Interface substitutions in a minibinder against a Flavobacteriaceae STAS domain-containing protein

The target was a STAS domain-containing protein from Flavobacteriaceae.

Target sequence: MAFQIKKNDGILNVHGALNSENTQNLKQHFKTFLSEVDGIILSLENVTTMEPFSALSLEQIYLDFVRSNRVIRIIGRENRDIAGVMKTTKTSYILSDDRI

Starting binder sequence: MVKFYDFRNLSIEELKEAAEEYKEKLKEEMKKGKFSIDEDDVTDFARHLFKQFEQSGDEELAKLFNKLANLLFKYEEKQ

Here is the predicted structure of the unmutated complex.
């Protein structure tokens, strides 16, 4: 599946494979958002694969929001396709339980 | 191999050398079927590589991080 970001009901839904190339683009967009928004909901539920680079980049995005007193919720704890890499990289903690 | 506490003081060139040593040790253990490496130490080192990539812009560090983390993932699966 091609990489896509779809906004629906205030949630940014990531689809497809997260690799170093498209994650760098995503990270740049989130750095811009850090100065413009108070909070964001990012869903990884439809991510089909994830490189370790992407896991660390998402953790950095998460930490940047938290350090700036901004809310970020990253949904994907039930996604088996990313669980292994996120466990190995010690990044699973950034995931929220569910959409609620 | 550099002691884990010491890797935070290594130069970028020393980090690249250490990354190759970690990689070869993981491969050697998987080949022998012995799993004695402290996976948390490897993860901590790998995360340090990524941090140094972010600070320096040295893309070789990012590639080494990705390769080492994927190898560690395979290492964990083989246990």
């Amino acid at each position: 599946m091609a990489f896509q970001i779809k906004k629906n009901d205030g949630i940014l839904n990531v689809h497809g494979a997260l690799n170093s190339e498209n994650t760098q683009n995503l990270k740049q967009h989130f750095k811009t958002f850090l100065s413009e928004v108070d909070g964001i909901i990012l869903s990884l539920e439809n991510v089909t694969t994830m490189e370790p680079f992407s896991a660390l980049s998402l953790e950095q995005i998460y930490l940047d929001f938290v350090r700036s007193n901004r809310v970020i919720r990253i949904i994907g704890r039930e996604n088996r396709d990313i669980a292994g890499v996120m466990k190995t990289t010690k990044t699973s903690y950034i995931l929220s339980d569910d959409r609620i | 191999m550099v002691k884990f506490y010491d890797f935070r003081n290594l130069s970028i060139e020393e980090l690249k050398e250490a990354a190759e040593e970690y990689k070869e040790k993981l491969k050697e253990e998987m080949k022998k079927g012995k799993f004695s490496i402290d996976e948390d130490d490897v993860t901590d080192f790998a995360r340090h590589l990524f941090k140094q990539f972010e600070q320096s812009g040295d893309e070789e560090l990012a590639k080494l991080f990705n390769k080492l983390a994927n190898l560690l993932f395979k290492y964990e699966e083989k246990q």

All structures and effects on binding described here were inferred by computation, and none was observed experimentally.

(1) The first mutant was Phe50Met/Glu54Leu/Asn66Phe. In the starting binder, Phe50 lay against target Phe53 and Leu56, Glu54 grazed target Gln60, and Asn66 hydrogen-bonded to target Glu51 and the Phe53 backbone. Predicted binding was much weaker, and no reliable complex emerged. A phenylalanine side chain cannot make the hydrogen bonds of asparagine, which may have contributed.

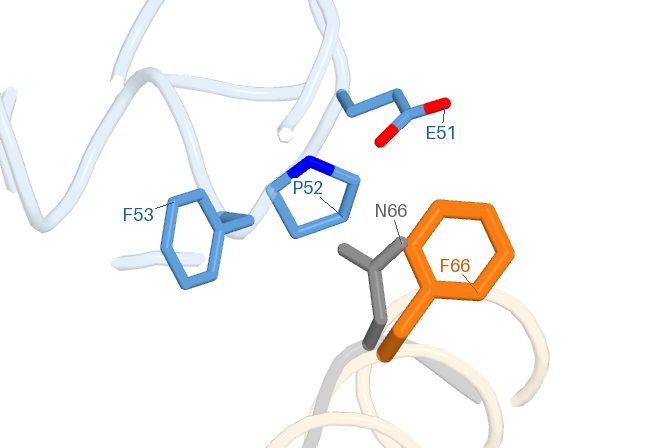
Asn66Phe overlaid on the parent pose near target Glu51, Pro52 and Phe53, with the old side chain gray, the new one orange and target residues blue. These views use one predicted model apiece and draw its polar contacts as dashes; some don't hold up in repeat predictions, and the text doesn't count them.

(2) Thr43Ile/Phe65Tyr/Asn66Leu altered Asn66 and two other positions. Thr43 had hydrogen-bonded to the target Thr88 backbone and touched Thr89 and Lys90, while Phe65 had covered target Pro52, Phe53 and Leu56. The calculation strongly disfavored this mutant. Its placement was uncertain, although removal of the Asn66 amide was again a possible cause.

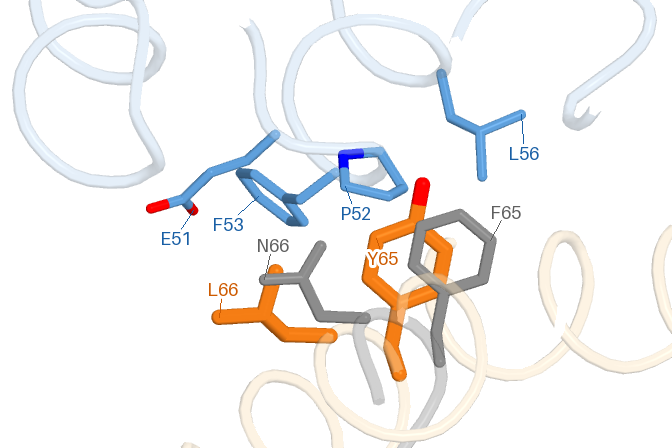
Phe65Tyr and Asn66Leu beside target Glu51, Pro52, Phe53 and Leu56.

(3) Thr43Ser/Phe50Gln/Glu76Lys replaced the ring lying on target Phe53 and Leu56, along with both hydrogen-bond partners of target Thr88. These substitutions were expected to hurt binding severely. No dependable arrangement was obtained, but polar glutamine would plausibly be a poor match for those two hydrophobic side chains.

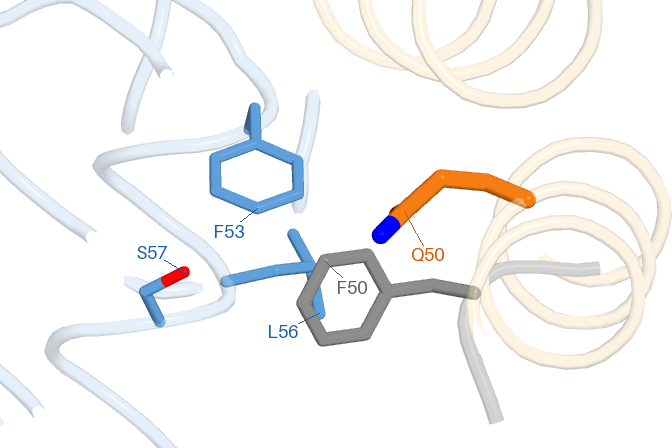
Phe50Gln overlaid on the parent pose, with target Phe53, Leu56 and Ser57.

(4) Thr43Asn/Arg47Val/Phe65Leu revisited two positions and removed Arg47, which had touched target Leu56, formed a salt bridge with Glu59 and hydrogen-bonded to the Thr89 backbone. Predicted binding was far weaker. Asn43 kept the bond to target Thr88, and Leu65 still met target Phe53 and Leu56, but Val47 scarcely reached Leu56. Binder Asp44 also lost its salt bridge to target Lys90. Losing the long, positive side chain at 47 probably outweighed the new packing gained by binder Phe50 and Asn66.

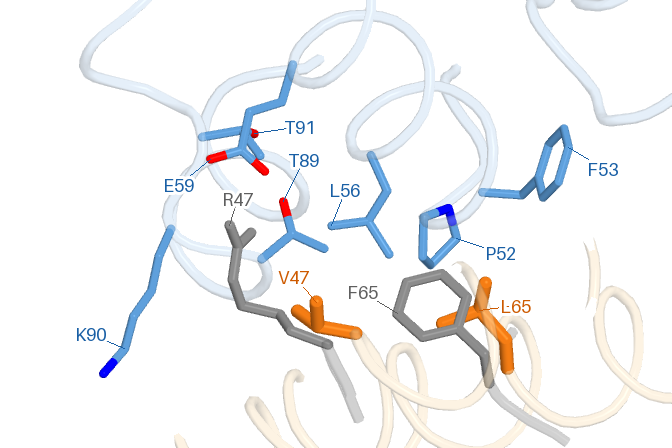
Phe65Leu and Arg47Val with target Pro52, Phe53, Leu56, Glu59 and Thr89.

(5) Asp40Ala/Asn66Gln/Ala69Leu changed Asp40, which paired with target Lys90, the hydrogen-bonding Asn66, and Ala69, which rested on target Pro52. The mutant was heavily disfavored by the calculation and could not be placed with confidence. One possibility was that position 66 needed the exact reach of asparagine, since glutamine carries the same amide one carbon farther out.

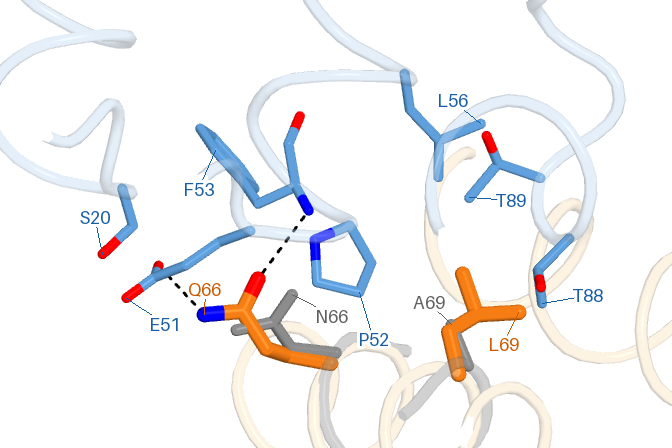
Asn66Gln and Ala69Leu with target residues including Glu51, Pro52, Phe53 and Thr88.

(6) Thr43Val/Ala62Val/Phe65Ile changed the threonine beside target Thr88 to Lys90, the alanine on target Phe53, and the ring spanning target Pro52, Phe53 and Leu56. Predicted binding was stronger, and this mutant became the parent sequence. Val43 touched only target Lys90, Val62 and Ile65 touched only target Phe53, and the binder's Asp44 salt bridge disappeared. However, Phe50 now also reached target Ser57 and Gln60, and Arg47 gained a hydrogen bond to the target Lys90 backbone. The branched side chains may together have let binder helix 2 settle more favorably.

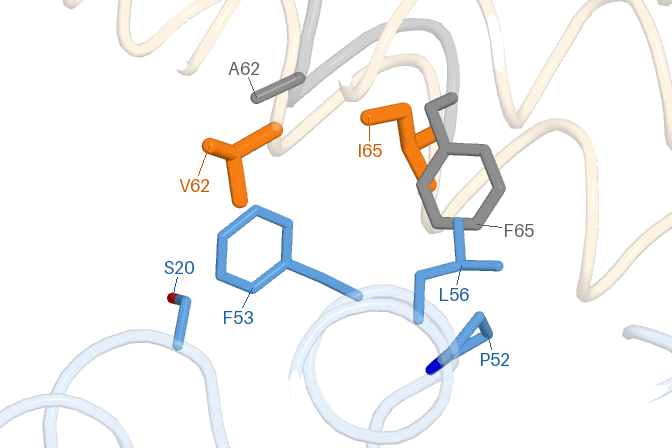
Phe65Ile and Ala62Val near target Ser20, Pro52, Phe53 and Leu56.

(7) The next mutant was Ala46Glu/Phe50Trp/Val62Ser. Ala46 had grazed target Leu56, Phe50 had spanned target Phe53, Leu56, Ser57 and Gln60, and Val62 had met target Phe53. The calculation disfavored the combination by a wide margin. Trp50 kept its neighbors and added a hydrogen bond to target Ser57, Ser62 stayed on target Phe53, and Glu46 made only marginal contact. Binder Asn70 and Glu76 lost packing. Placing a charge and a hydroxyl beside hydrophobic surface may have been costly, as may the larger ring.

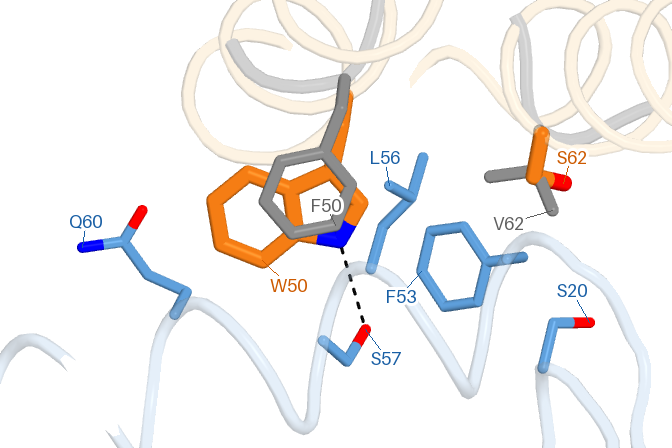
Phe50Trp and Val62Ser with target Ser20, Phe53, Leu56, Ser57 and Gln60.

(8) Ala46Asn/Ala69Glu/Phe73Trp enlarged the alanines near target Leu56 and Pro52 and the ring on target Gly84 and Thr88. Much weaker binding was predicted. Glu69 made hydrogen bonds to target Thr88 and the Thr89 backbone, and Trp73 kept the old ring's contacts. However, Asn70 left target Pro52, Leu72 left target Thr88, and Glu76 lost its hydrogen bond. Crowding along binder helix 3, or partial burial of a charge, could explain the result.

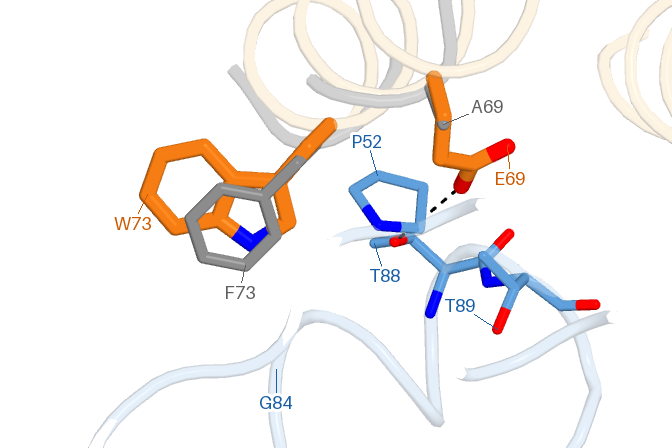
Ala69Glu and Phe73Trp beside target Pro52, Gly84, Thr88 and Thr89.

(9) Asp40Leu/Phe53Met/Glu54Asp replaced the salt-bridge partner of target Lys90, the binder's own Phe53, which lay against target Phe53, and the glutamate near target Gln60. The set was expected to hurt binding. Leu40 touched target Lys90 without pairing with its charge, Met53 remained on target Phe53, and Asp54 just reached target Lys27. Loss of the salt bridge or of the contact between aromatic rings was a plausible cause.

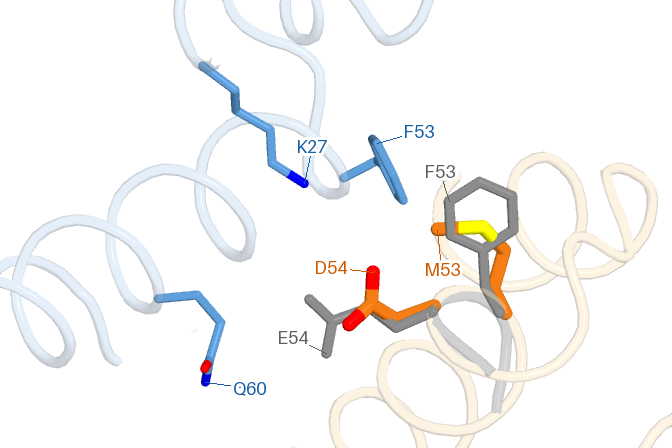
Binder Phe53Met and Glu54Asp with target Lys27, Phe53 and Gln60.

(10) Val43Leu/Phe50Leu/Phe73Leu put leucine at the positions facing target Lys90, the patch around Leu56, and Gly84 and Thr88, respectively. Predicted binding was essentially unchanged, and the parent sequence was kept. Leu43 added target Thr89, Leu50 retained only target Phe53 and Leu56, and Leu73 retained target Thr88. Other contacts shifted in both directions. Positions 50 and 73 apparently did not require aromatic rings.

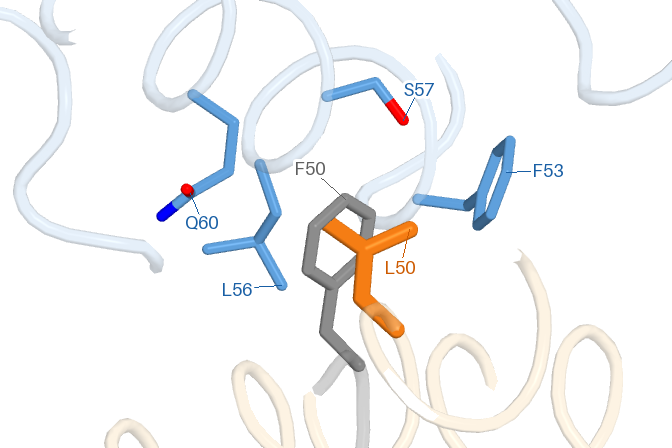
Phe50Leu near target Phe53, Leu56, Ser57 and Gln60.

(11) In Val2Leu/Arg47Lys/Asn70Tyr, the replaced valine was a loop residue without lasting target contact. Arg47 had engaged target Glu59 and the Thr89 and Lys90 backbones, and Asn70 had touched target Pro52. The calculation was roughly neutral, and the mutant was not adopted. Lys47 kept the salt bridge and traded the backbone bonds for contact with target Leu56, while Tyr70 stayed on target Pro52. Conserving the positive charge probably made the exchange tolerable.

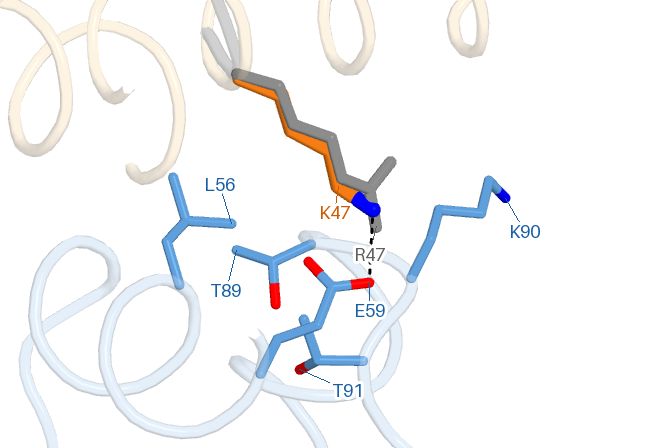
Arg47Lys with target Leu56, Glu59, Thr89, Lys90 and Thr91.

(12) Arg47Lys/Ala69Leu/Phe73Leu changed the partner of target Glu59, the alanine on target Pro52 and the ring on target Gly84 and Thr88. The calculation favored this mutant, which became the parent sequence. Lys47 engaged target Leu56, Glu59 and the Thr89 backbone, Leu69 lay on target Pro52, and Leu73 met target Val85 and Thr88. The other two substitutions had appeared in neutral mutants, suggesting a benefit from fuller packing by Leu69, although it was not tested alone. Its presence in mutant 5 also suggested that the trouble there lay at position 40 or 66.

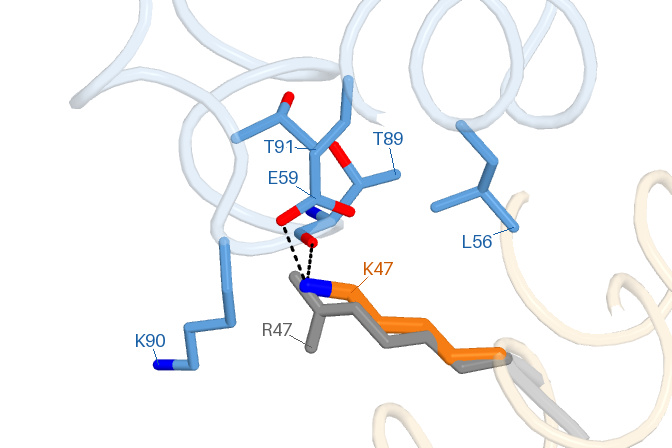
Arg47Lys beside target Leu56, Glu59 and Thr89 to Thr91.

(13) Phe53Tyr/Glu54Asp/Val62Glu altered two binder residues touching target Phe53 and the glutamate at the edge of target Gln60. Predicted binding was weaker. Yet Tyr53 hydrogen-bonded to target Gln24, Asp54 paired with target Lys27, and Glu62 hydrogen-bonded to target Ser20, so the contacts did not explain the loss. The new bonds may not have repaid the cost of stripping water from polar groups, particularly a carboxylate beside target Phe53.

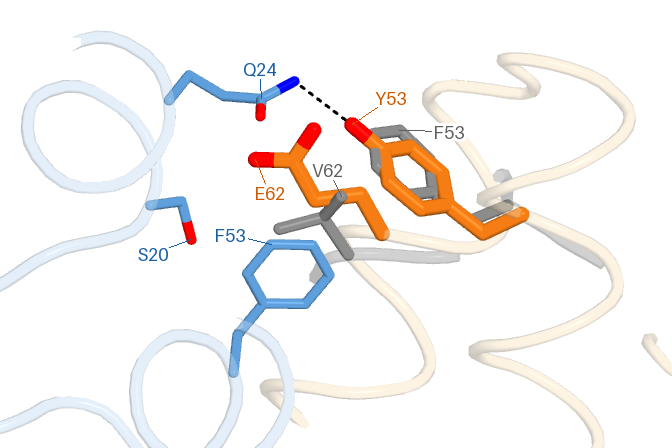
Binder Val62Glu and Phe53Tyr with target Ser20, Gln24 and Phe53.

(14) Asp6Glu/Gln55Glu/Glu76Gln changed two residues lacking persistent target contacts, plus Glu76, which touched and hydrogen-bonded to target Thr88. The substitutions were expected neither to help nor to hurt, and were not retained. Gln76 preserved both interactions, suggesting that the threonine did not need a charged partner.

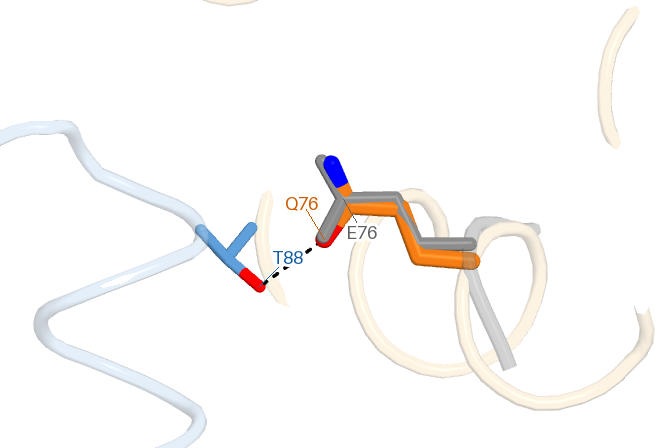
Glu76Gln beside target Thr88.

(15) Val43Thr/Gln55Glu/Leu73Gln replaced the valine on target Lys90, a glutamine outside the interface, and the leucine on target Val85 and Thr88. Predicted binding stayed about level, leaving the parent sequence in place. Thr43 recovered its bond to the target Thr88 backbone and its contact with Thr89, whereas Gln73 lost target Val85. These effects may have been small or may have cancelled.

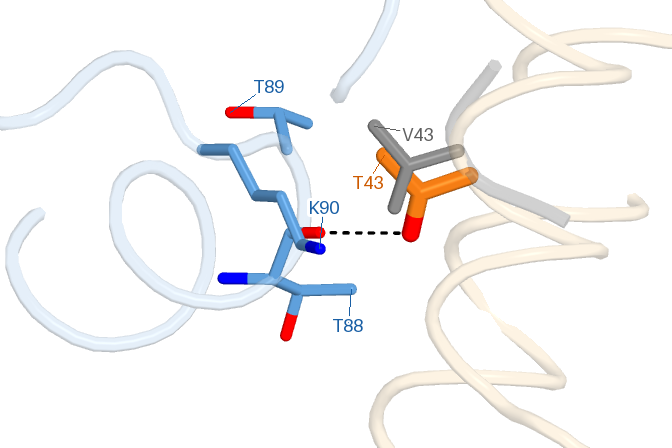
Val43Thr with target Thr88, Thr89 and Lys90.

(16) Phe4Arg/Phe53Tyr/Asn70Tyr changed a loop residue with no stable target contact and the binder residues on target Phe53 and Pro52. The calculation showed no clear preference, and the parent sequence stood. Both tyrosines kept the earlier packing, and Tyr53 again hydrogen-bonded to target Gln24. Its tolerance here pointed toward Glu54Asp or Val62Glu as the liability in mutant 13.

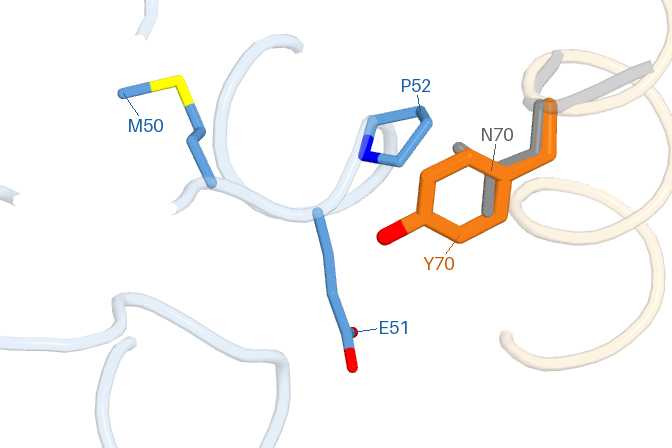
Asn70Tyr near target Met50, Glu51 and Pro52.

The best design overall was mutant 12, carrying Thr43Val/Arg47Lys/Ala62Val/Phe65Ile/Ala69Leu/Phe73Leu. Its predicted binding was much stronger than that of the starting binder, and its interface was modelled with confidence.

Final binder sequence: MVKFYDFRNLSIEELKEAAEEYKEKLKEEMKKGKFSIDEDDVVDFAKHLFKQFEQSGDEELVKLINKLLNLLLKYEEKQ

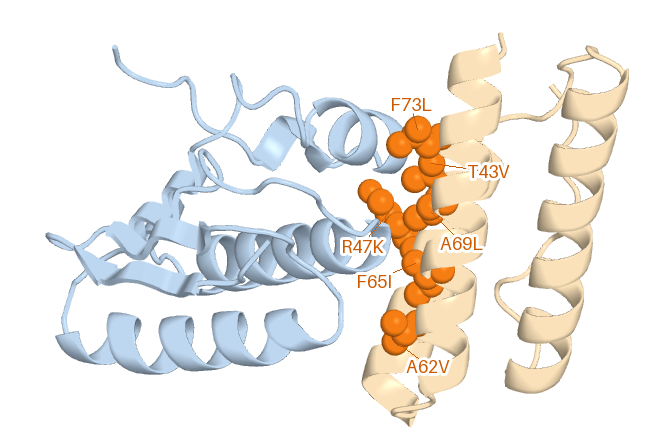
The final complex, with the target pale blue, the binder pale orange and side chains that differ from the start as orange spheres.

Taken together, the predictions favored hydrophobic coverage of target Pro52, Phe53 and Leu56, although every positional preference was inferred from combined substitutions. Binder helix 2 supplied Phe50 and Phe53, with leucine tolerated at 50 and tyrosine at 53. Helix 3 supplied the branched aliphatic residues Val62, Ile65 and Leu69, while Leu72 and Leu73 extended the packing to target Thr88. Position 43 accepted valine, leucine or threonine beside target Lys90, and position 70 accepted asparagine or tyrosine.

Around this core, the favored designs kept Asp40 opposite target Lys90, lysine or arginine at 47 opposite target Glu59, Asn66 bonded to target Glu51 and the Phe53 backbone, and glutamate or glutamine at 76 for target Thr88. The predictions argued against combinations that replaced Asp40 or Asn66, removed the charge at 47, shortened Glu54, introduced tryptophan at 50 or 73, or put polar side chains at 46, 50, 62 or 69, even when new hydrogen bonds resulted.